# Tuning a helical minibinder against a ThuA domain protein

Our starting design is a 74-residue helical minibinder, and its target is a ThuA domain-containing protein from Phnomibacter. Nothing here has been tested at the bench: the structures and every change in binding are a model's predictions.

Target sequence: MQLFRFLFAAFLFVAVSAPAQSLKGKRLLVFSKTAGFRHASISQGKQLFLQIAASERCKVDTTEDAGFFTPEKLEPYDVVVFLSTTGDVLNAAQQSAFQEYIRSGKSFLGIHAATDTEYDWPWFNQLVGGYFKDHPKPQTASFINLDSNHPATKFWPAVFSRFEEIYNIKSLQKDRLHFVLAVDETSYTGGNMDGFHPMAWCHTFEGGRAFYTALGHHPETYSDADFRQHILGALQWLLQS

Starting binder: MVDFKELAKGKSKEELKKEFKKYAKIYHEKGPESVNIGDYYKTMQEHMPQKEIMQIFGDAYKEVKRNVSKKRNK

Predicted starting complex, target first:
Amino acid sequence: MQLFRFLFAAFLFVAVSAPAQSLKGKRLLVFSKTAGFRHASISQGKQLFLQIAASERCKVDTTEDAGFFTPEKLEPYDVVVFLSTTGDVLNAAQQSAFQEYIRSGKSFLGIHAATDTEYDWPWFNQLVGGYFKDHPKPQTASFINLDSNHPATKFWPAVFSRFEEIYNIKSLQKDRLHFVLAVDETSYTGGNMDGFHPMAWCHTFEGGRAFYTALGHHPETYSDADFRQHILGALQWLLQS
Amino acid sequence: MVDFKELAKGKSKEELKKEFKKYAKIYHEKGPESVNIGDYYKTMQEHMPQKEIMQIFGDAYKEVKRNVSKKRNK
């Protein structure tokens, strides 16, 4: 006769902020090959990641060479970053190596034009979460913080203003994604996502973690303190054990 | 301004969907000073998945756009 005492304590649930994930000793590969439009902001994006390497005591390698996409060369990196990549940037063998990288439990960060990349690779659509469709001229708009506990957004108020080139997204993987930032389509002109317009999101996918932000068109953005915190917070979330 | 946490107390999911759609229409018609959109989204996410929120907010937006179009065409 099994004597089990079920001790159901009434749990007072208090929301407690988790400590920030350390990036110390992590390795990041920042990849910015362009087969289409080349954003002027790529240079400033590389500088931001080098500054993060110094302040967080992690290692950052930058490249535009898709030859890094082999099992052996990818294996040392904890995160691969697509920094405003455009077009078809990987051949079939390189695509296979990147799929195996994610399936091994490694992580992905996509910035801005990463959704304007690999349109003919359905696996990548699932990873990055959507594809660039079009955009209006840059405008100031109101942004809505959809997750006040996420390290990539928790420092932002519930509603705040930014000047951005605002992407409309097609092929959005909405049933897979956790949305952390949206833009208010009533606050600017040229949105076409029917009133719910995400601008940053994350998910776990095939054993790895993936984060995307549509922010980051302008070179000046990469000097903004809040954008730096957004990218640092994304990396912290991606690298949680 | 409406306190969405207070509004949500004691309501069924179907009552909440109706109230959330009503205030989404007000937001789309009158803009950010009419509804605390941060409180709106925070409260909605306590009660339903994001894909349902997207549908409610988007449906409200489409209805408001249709009504504005009808007024201009009159």
């Amino acid at each position: 006769m099994q004597l089990f005492r079920f001790l159901f304590a009434a749990f007072l649930f208090v929301a407690v902020s988790a400590p920030a994930q350390s990036l110390k000793g992590k390795r990041l590969l920042v990849f910015s090959k362009t087969a289409g439009f080349r954003h002027a902001s790529i240079s400033q994006g590389k500088q931001l990641f080098l500054q993060i390497a110094a302040s967080e005591r992690c290692k950052v390698d930058t490249t535009e060479d898709a030859g890094f996409f082999t099992p052996e060369k990818l294996e040392p990196y904890d995160v691969v970053v697509f920094l405003s990549t455009t077009g078809d940037v990987l051949n079939a063998a390189q695509q296979s190596a990147f799929q195996e990288y994610i399936r091994s439990g490694k992580s992905f960060l996509g910035i801005h034009a990463a959704t304007d990349t690999e349109y003919d690779w359905p696996w990548f659509n699932q990873l990055v979460g959507g594809y660039f469709k079009d955009h209006p001229k840059p405008q100031t708009a109101s942004f809505i913080n959809l997750d006040s506990n996420h390290p990539a957004t928790k420092f932002w108020p519930a509603v705040f203003s930014r000047f951005e080139e605002i992407y409309n997204i097609k092929s959005l993987q909405k049933d897979r994604l956790h949305f952390v930032l949206a833009v208010d389509e009533t606050s600017y002109t040229g949105g076409n996502m029917d009133g719910f317009h995400p601008m940053a999101w994350c998910h776990t996918f095939e054993g790895g973690r993936a984060f995307y932000t549509a922010l980051g068109h302008h070179p000046e953005t990469y000097s903004d303190a809040d954008f730096r915190q957004h990218i640092l917070g994304a990396l912290q979330w991606l690298l949680q054990s | 301004m409406v306190d969405f946490k207070e509004l949500a107390k004691g309501k069924s999911k179907e009552e909440l969907k109706k109230e959330f759609k009503k205030y989404a229409k007000i937001y789309h018609e009158k803009g950010p000073e009419s509804v605390n959109i941060g409180d709106y989204y925070k409260t909605m996410q306590e009660h339903m998945p994001q894909k349902e929120i997207m549908q409610i907010f988007g449906d409200a937006y489409k209805e408001v756009k249709r009504n504005v179009s009808k007024k201009r065409n009159k």

The binder lays three helices against a patch of strands and loops. From helix 2, Tyr27 hydrogen-bonds to target Asp184. On helix 3, Ile37 and Tyr41 cover target Ile144, with Tyr41 also reaching Leu146 and Phe196, while Gln45 bonds to the Leu146 backbone. Helix 4 runs from target Phe179 to the loop of Asp194, Gly195 and Phe196.

Each round modifies the parent sequence, the best design up to that point. Residues numbered above 140 are always the target's.

1. Could M54L/G58A cost the binder some of its grip? On helix 4, Met54 lies against target Lys174, Phe179 and Phe196, while Gly58 only grazes Asp194. No, the predicted grip tightens, and this becomes the parent sequence. In a shifted pose, Leu54 meets Ala182 and Phe196, and Ala58 rests on Gly195 and Phe196. Alanine probably fills a small gap and steadies the helix, though the two substitutions share the credit.

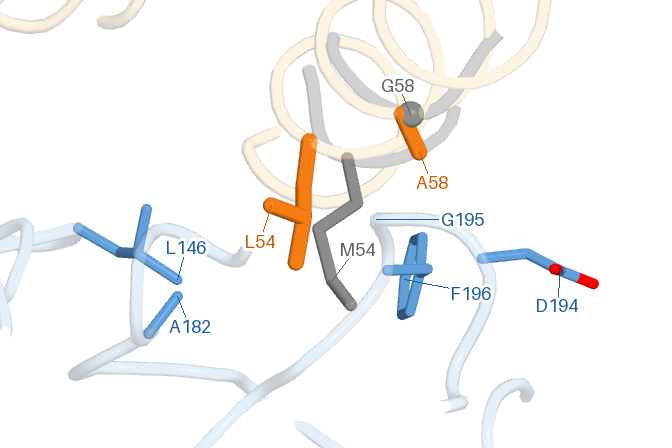
M54L/G58A near target Gly195 and Phe196, with the old binder laid onto the new pose, old side chains gray, new ones orange and target residues blue. Each close-up shows one of several predicted models, with close polar atoms joined by dashes; the text counts only contacts that most of the models share.

2. Following Q50Y/K51A, how does the binder compare with its parent? Gln50 touches target His178 and bonds to the Phe179 backbone, and Lys51 bonds to the backbones of Lys174, Asp175 and Leu177. It is predicted to bind far worse. Tyr50 turns to Leu146 and hydrogen-bonds to Asp147, while Ala51 touches only Phe179. Losing both sets of backbone bonds at once may be the problem.

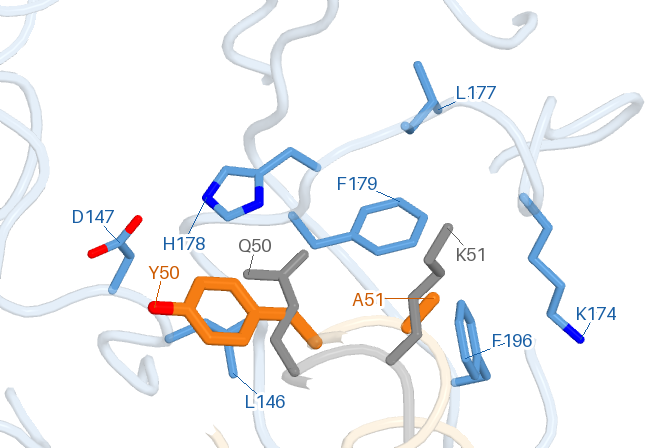
Q50Y/K51A with target Asp147, Lys174 and Phe179.

3. How would you describe the impact of H28K/Q50R? His28, on helix 2, leans on target Thr186, and Gln50 holds the Phe179 backbone. Strongly negative, the model says. Lys28 still touches Thr186, but Arg50 leaves Phe179 for a salt bridge with Asp147, and Lys51 loses two backbone bonds. The new charge pairing apparently cannot make up for what is displaced.

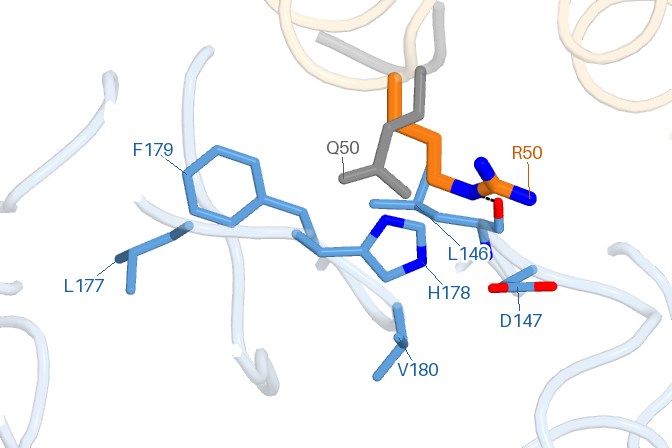
Q50R with target Leu146, Asp147 and Phe179.

4. Is it true that Q50A/Y61I would impair recognition? Gln50 bonds to target Phe179, and Tyr61, further along helix 4, spans Glu185, Thr186, Asp194 and Gly195. Not true; predicted recognition stays about level, and the parent sequence stands. That is surprising, since both new side chains hardly reach the target. A new bond from Gln45 to the Ser148 backbone and a Lys51 salt bridge to Asp175 may compensate.

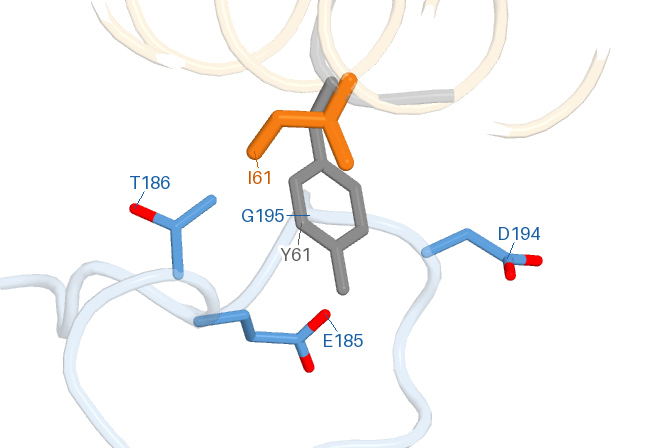
Y61I with target Glu185, Thr186, Asp194 and Gly195.

5. Does Y27F/Q50E confer improved recognition? Tyr27 hydrogen-bonds to target Asp184, and Gln50 to the Phe179 backbone. No, computed recognition worsens. Phe27 stays against Asp184 but has no hydroxyl to offer it. Glu50 keeps the backbone bond and adds one to His178. The missing hydroxyl or the added negative charge could be responsible.

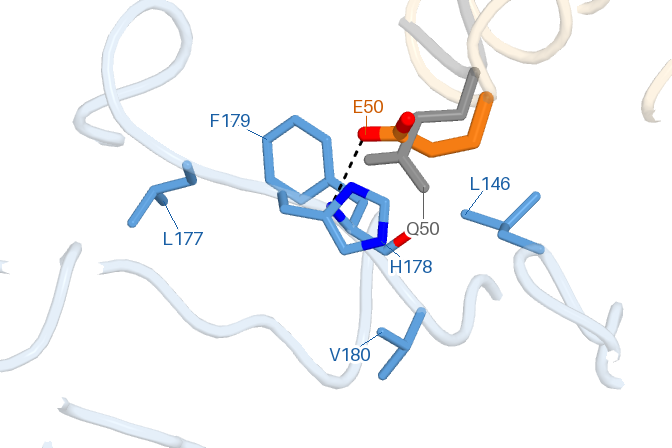
Q50E with target Leu146, His178 and Phe179.

6. Could H28Y/K51L loosen the binder's hold? His28 touches target Thr186, and Lys51 makes its three backbone bonds beside Phe179. No, the modelled hold tightens, and both substitutions are carried forward. The pose shifts: Tyr28 covers Asp184 as well as Thr186, Leu51 settles on Phe196, and Leu54 picks up Leu146 and Phe179. Broader nonpolar packing seems to outweigh the lysine's hydrogen bonds.

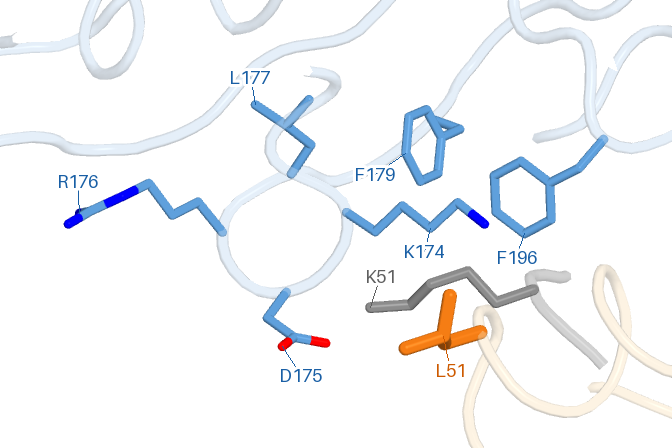
K51L with target Lys174, Phe179 and Phe196.

7. After I37H/L51Y, how does binding compare with the new parent sequence? Ile37 sits on target Ala158 and Val159, and Leu51 on Phe196. It is expected to be much weaker. His37 keeps only Val159. Tyr51 adds Lys174 and Phe179, but Gln50 loses its backbone bond. Histidine may be too polar for its patch, or tyrosine may crowd its neighbor.

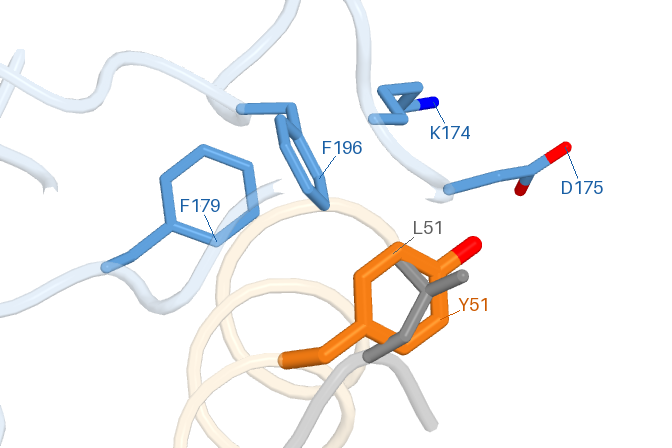
L51Y with target Lys174, Phe179 and Phe196.

8. What impact does A58G/K62R have? Ala58 nestles against target Gly195 and Phe196, and Lys62 lies along Asp194. Most likely a large negative one, by the prediction. Arg62 gains a salt bridge and a backbone bond with Asp194, while Gly58 loses Phe196. Removing the methyl group plausibly costs more than these polar contacts return.

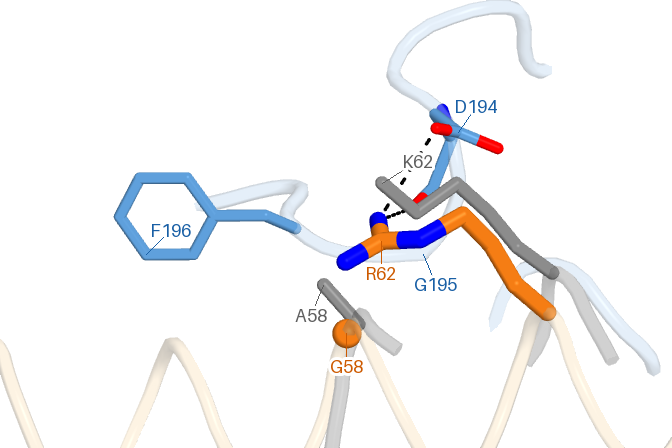
A58G/K62R with target Asp194, Gly195 and Phe196.

9. True or false: K9Y/Y61M would impair recognition? Lys9 sits in a binder loop with no lasting target contact, and Tyr61 covers the target's Glu185, Thr186, Asp194 and Gly195. True, predicted recognition falls sharply. Met61 touches the same four residues and Tyr9 stays clear of the target, so the contacts do not explain the drop.

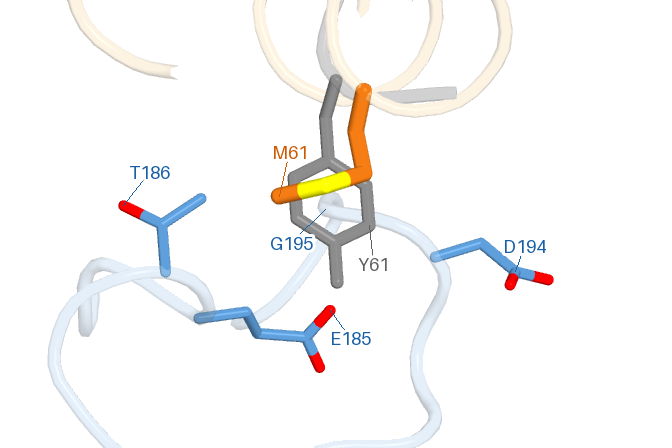
Y61M with target Glu185, Thr186, Asp194 and Gly195.

10. Does Q50A/L51I improve recognition? Gln50 bonds to the target's Phe179 backbone, and Leu51 touches Phe196. No, modelled recognition declines. The pose moves, Ala50 cannot make the bond, and Ile51 trades Phe196 for Lys174 and Phe179. Since Q50A was tolerated alongside Y61I, suspicion leans toward isoleucine, although the parent sequence has changed since then.

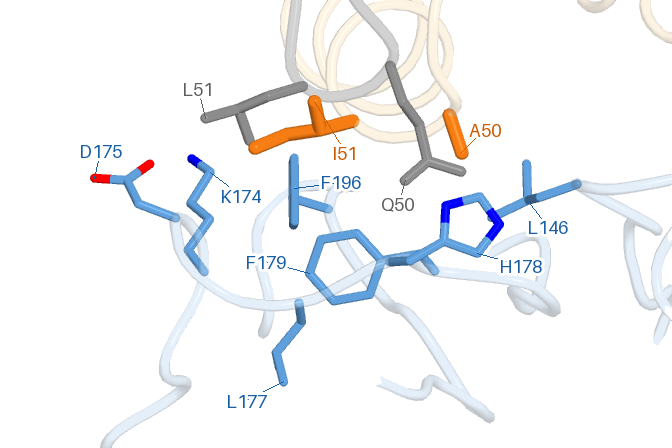
Q50A/L51I with target Lys174, Phe179 and Phe196.

11. Could Y61F/K62E cost the binder some grip? Tyr61 and Lys62 both touch target Asp194, and the tyrosine also covers Glu185, Thr186 and Gly195. Yes, the predicted grip loosens greatly. Phe61 keeps those partners, but Glu62 puts a negative charge next to Asp194, and Ala58 slips off Phe196. Repulsion is the likeliest explanation.

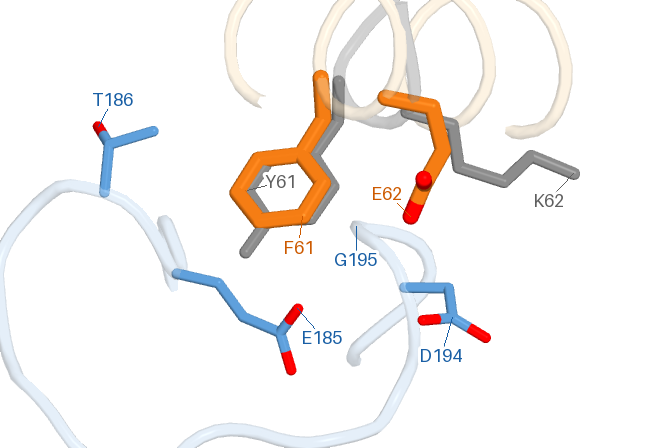
Y61F/K62E with target Glu185, Thr186, Asp194 and Gly195.

12. Following K17Y/L51S, how does the binder measure up to its parent? Lys17, on helix 2, has no regular contact with the target, while Leu51 rests on Phe196. It binds worse in the model. Tyr17 also stays out of the interface. Ser51 touches only Phe179, and Gln50 moves its backbone bond to Leu146. Serine is probably too small and polar to stand in for leucine.

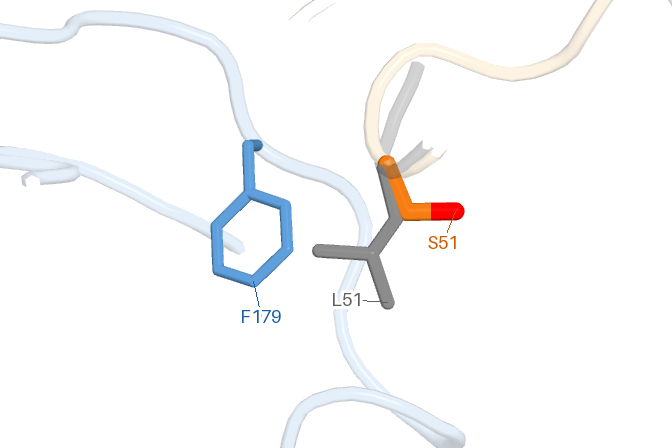
L51S beside target Phe179, with the old binder laid onto the new pose.

13. What is the impact of Y27F/Q50E on the current parent sequence? Tyr27 now touches target Ile144 as well as bonding to Asp184, and Gln50 still holds Phe179. Severely negative, according to the prediction. The model cannot place this binder with confidence, so there are no reliable contacts to interpret. The direction agrees with round 5.

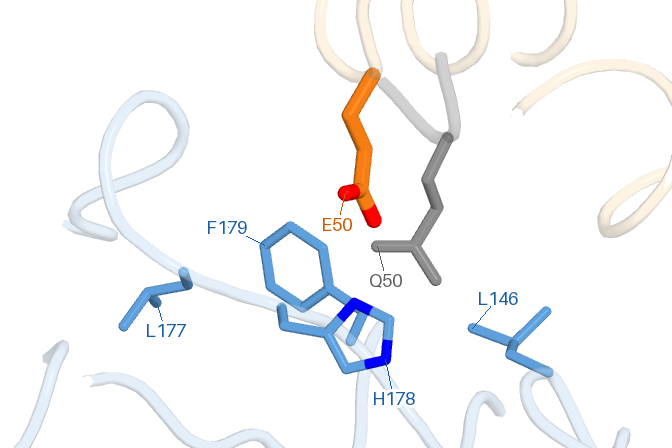
Q50E with target Leu146, His178 and Phe179.

14. Would it be true to say that L54M/A58G impairs recognition? Leu54 sits among target Leu146, Phe179 and Phe196, with Ala58 on Gly195 and Phe196. True, computed recognition suffers heavily. With both starting residues restored, Met54 swaps Leu146 for Lys174, Gly58 only brushes Asp194, and Ile37 leaves Ala158 and Val159. The pair from round 1 appears to help seat the whole binder.

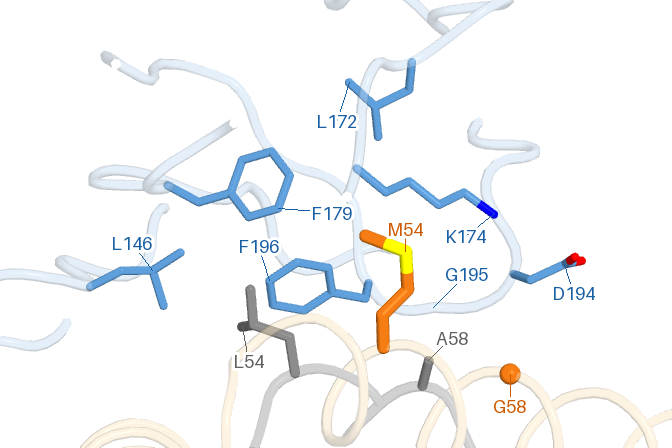
L54M/A58G with target Leu146, Phe179 and Phe196.

15. Does L54F/A58I confer better recognition? Leu54 and Ala58 flank target Phe196, with the leucine also on Leu146 and Phe179. No, predicted recognition is far poorer. Phe54 keeps the same partners, but Ile58 loses Gly195, Leu51 loses Phe196 and Tyr28 loses Asp184. The added bulk may prop the binder away from the surface.

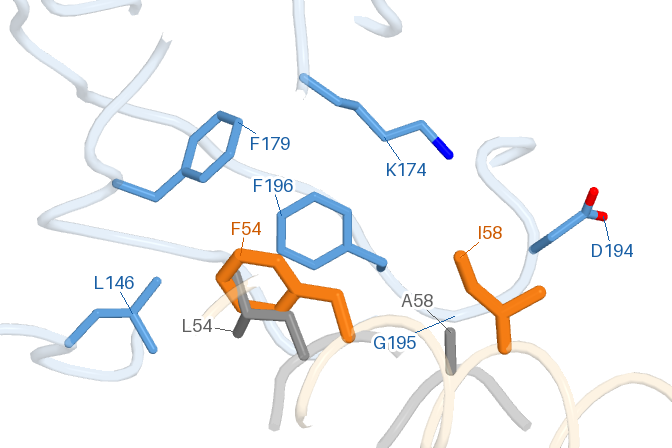
L54F/A58I with target Leu146, Phe179, Gly195 and Phe196.

16. Could Y27F/A58G weaken the grip? Tyr27 touches target Ile144 and bonds to Asp184, while Ala58 meets Gly195 and Phe196. Yes, the computed grip loosens. Phe27 moves from Asp184 to Val159, and Gly58 again falls short of Phe196. Either could matter, but all three rounds that restore glycine have lost ground.

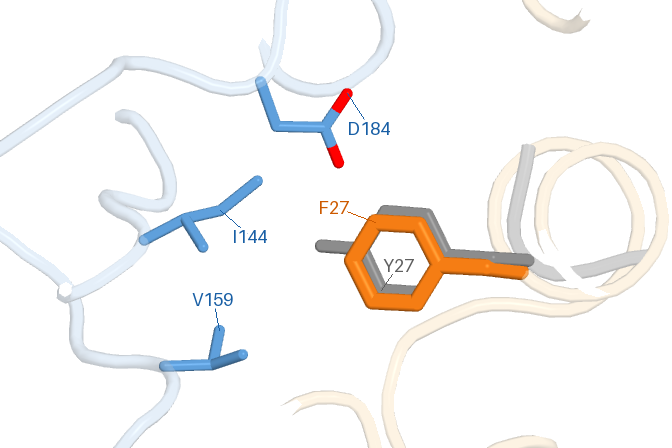
Y27F with target Ile144, Val159 and Asp184.

17. With Q50R/L54F, how does the binder compare with the parent sequence? Gln50 and Leu54 both contact target Phe179, and the leucine also meets Leu146 and Phe196. It is predicted to bind much worse. The pose shifts and both positions leave Phe179, with Arg50 bonding to the Asn145 backbone and Phe54 reaching Ile144 and Ala182. These larger side chains seem not to fit the parent's arrangement.

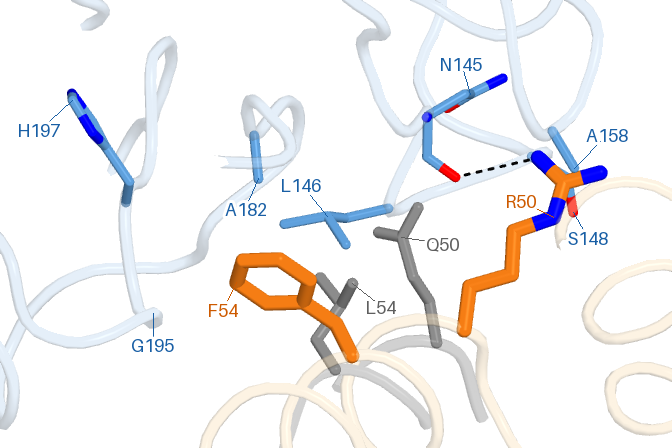
Q50R/L54F with target Asn145, Leu146 and Ala182, with the old binder laid onto the new pose.

18. How would you describe the impact of Y27F/Y41L? Tyr27 touches target Ile144 and bonds to Asp184, and Tyr41, on helix 3, lies on Leu146. Positive, the model predicts, and both substitutions are kept. Phe27 sits on Ile144 and Val159, and Leu41 retains Leu146, so each matches a nonpolar side chain to a nonpolar surface. Y27F lost ground with its other partners, so Y41L may supply the gain, or the two may work together.

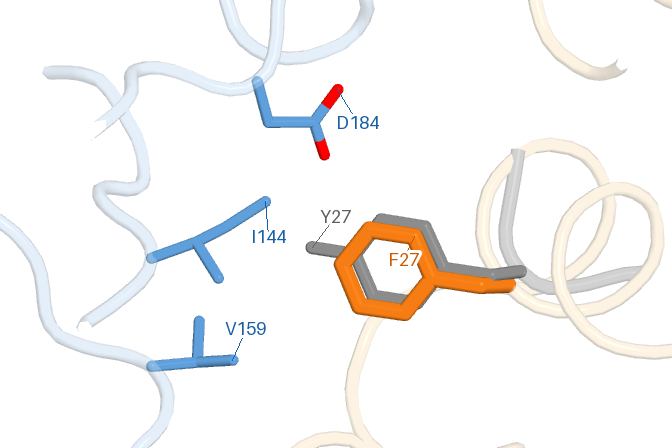
Y27F with target Ile144, Val159 and Asp184.

The best design overall is the one from round 18, carrying Y27F/H28Y/Y41L/K51L/M54L/G58A. It is predicted to bind far better than the starting design, with a confidently modelled interface.

Final binder: MVDFKELAKGKSKEELKKEFKKYAKIFYEKGPESVNIGDYLKTMQEHMPQLEILQIFADAYKEVKRNVSKKRNK

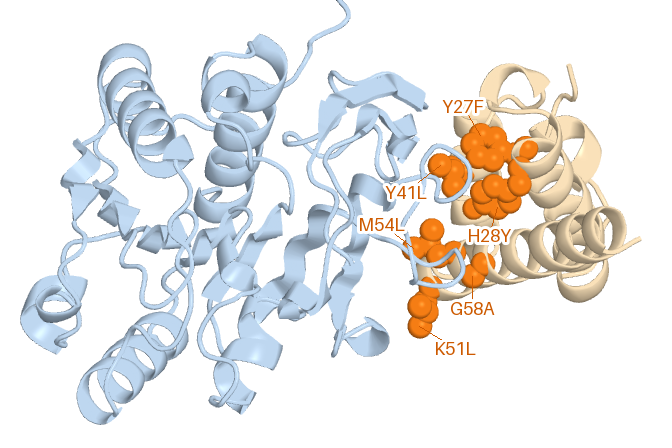
The final complex, with the target pale blue, the binder pale orange and side chains that differ from the start as orange spheres.

So what does this target want? Substitutions always came in pairs, so single positions are inferences, but the predictions favor closely fitted nonpolar packing. On helix 4, that means Leu51, Leu54 and Ala58 around target Phe196, with Leu54 also reaching Leu146 and Phe179. A second patch pairs the binder's Phe27, Pro32, Ile37 and Leu41 with target Ile144, Leu146, Ala158 and Val159.

Around these patches, the favored design uses Gln45 and Gln50 to bond to the backbones of target Leu146 and Phe179. Tyr28 and Tyr61 cover the polar stretch from Asp184 to Thr186, and Lys62 sits by Asp194. Round 4 suggests some latitude at positions 50 and 61, at least on an earlier parent.

The predictions disfavor designs with glycine or isoleucine at 58, phenylalanine at 54, histidine at 37, or tyrosine, isoleucine or serine in place of Leu51. The same goes for a charged or bulky residue at 50 and an acid facing Asp194. Designs that gained a salt bridge at position 50 or 62 still fell in predicted binding, so preserve the snug fit around Phe179 and Phe196 first.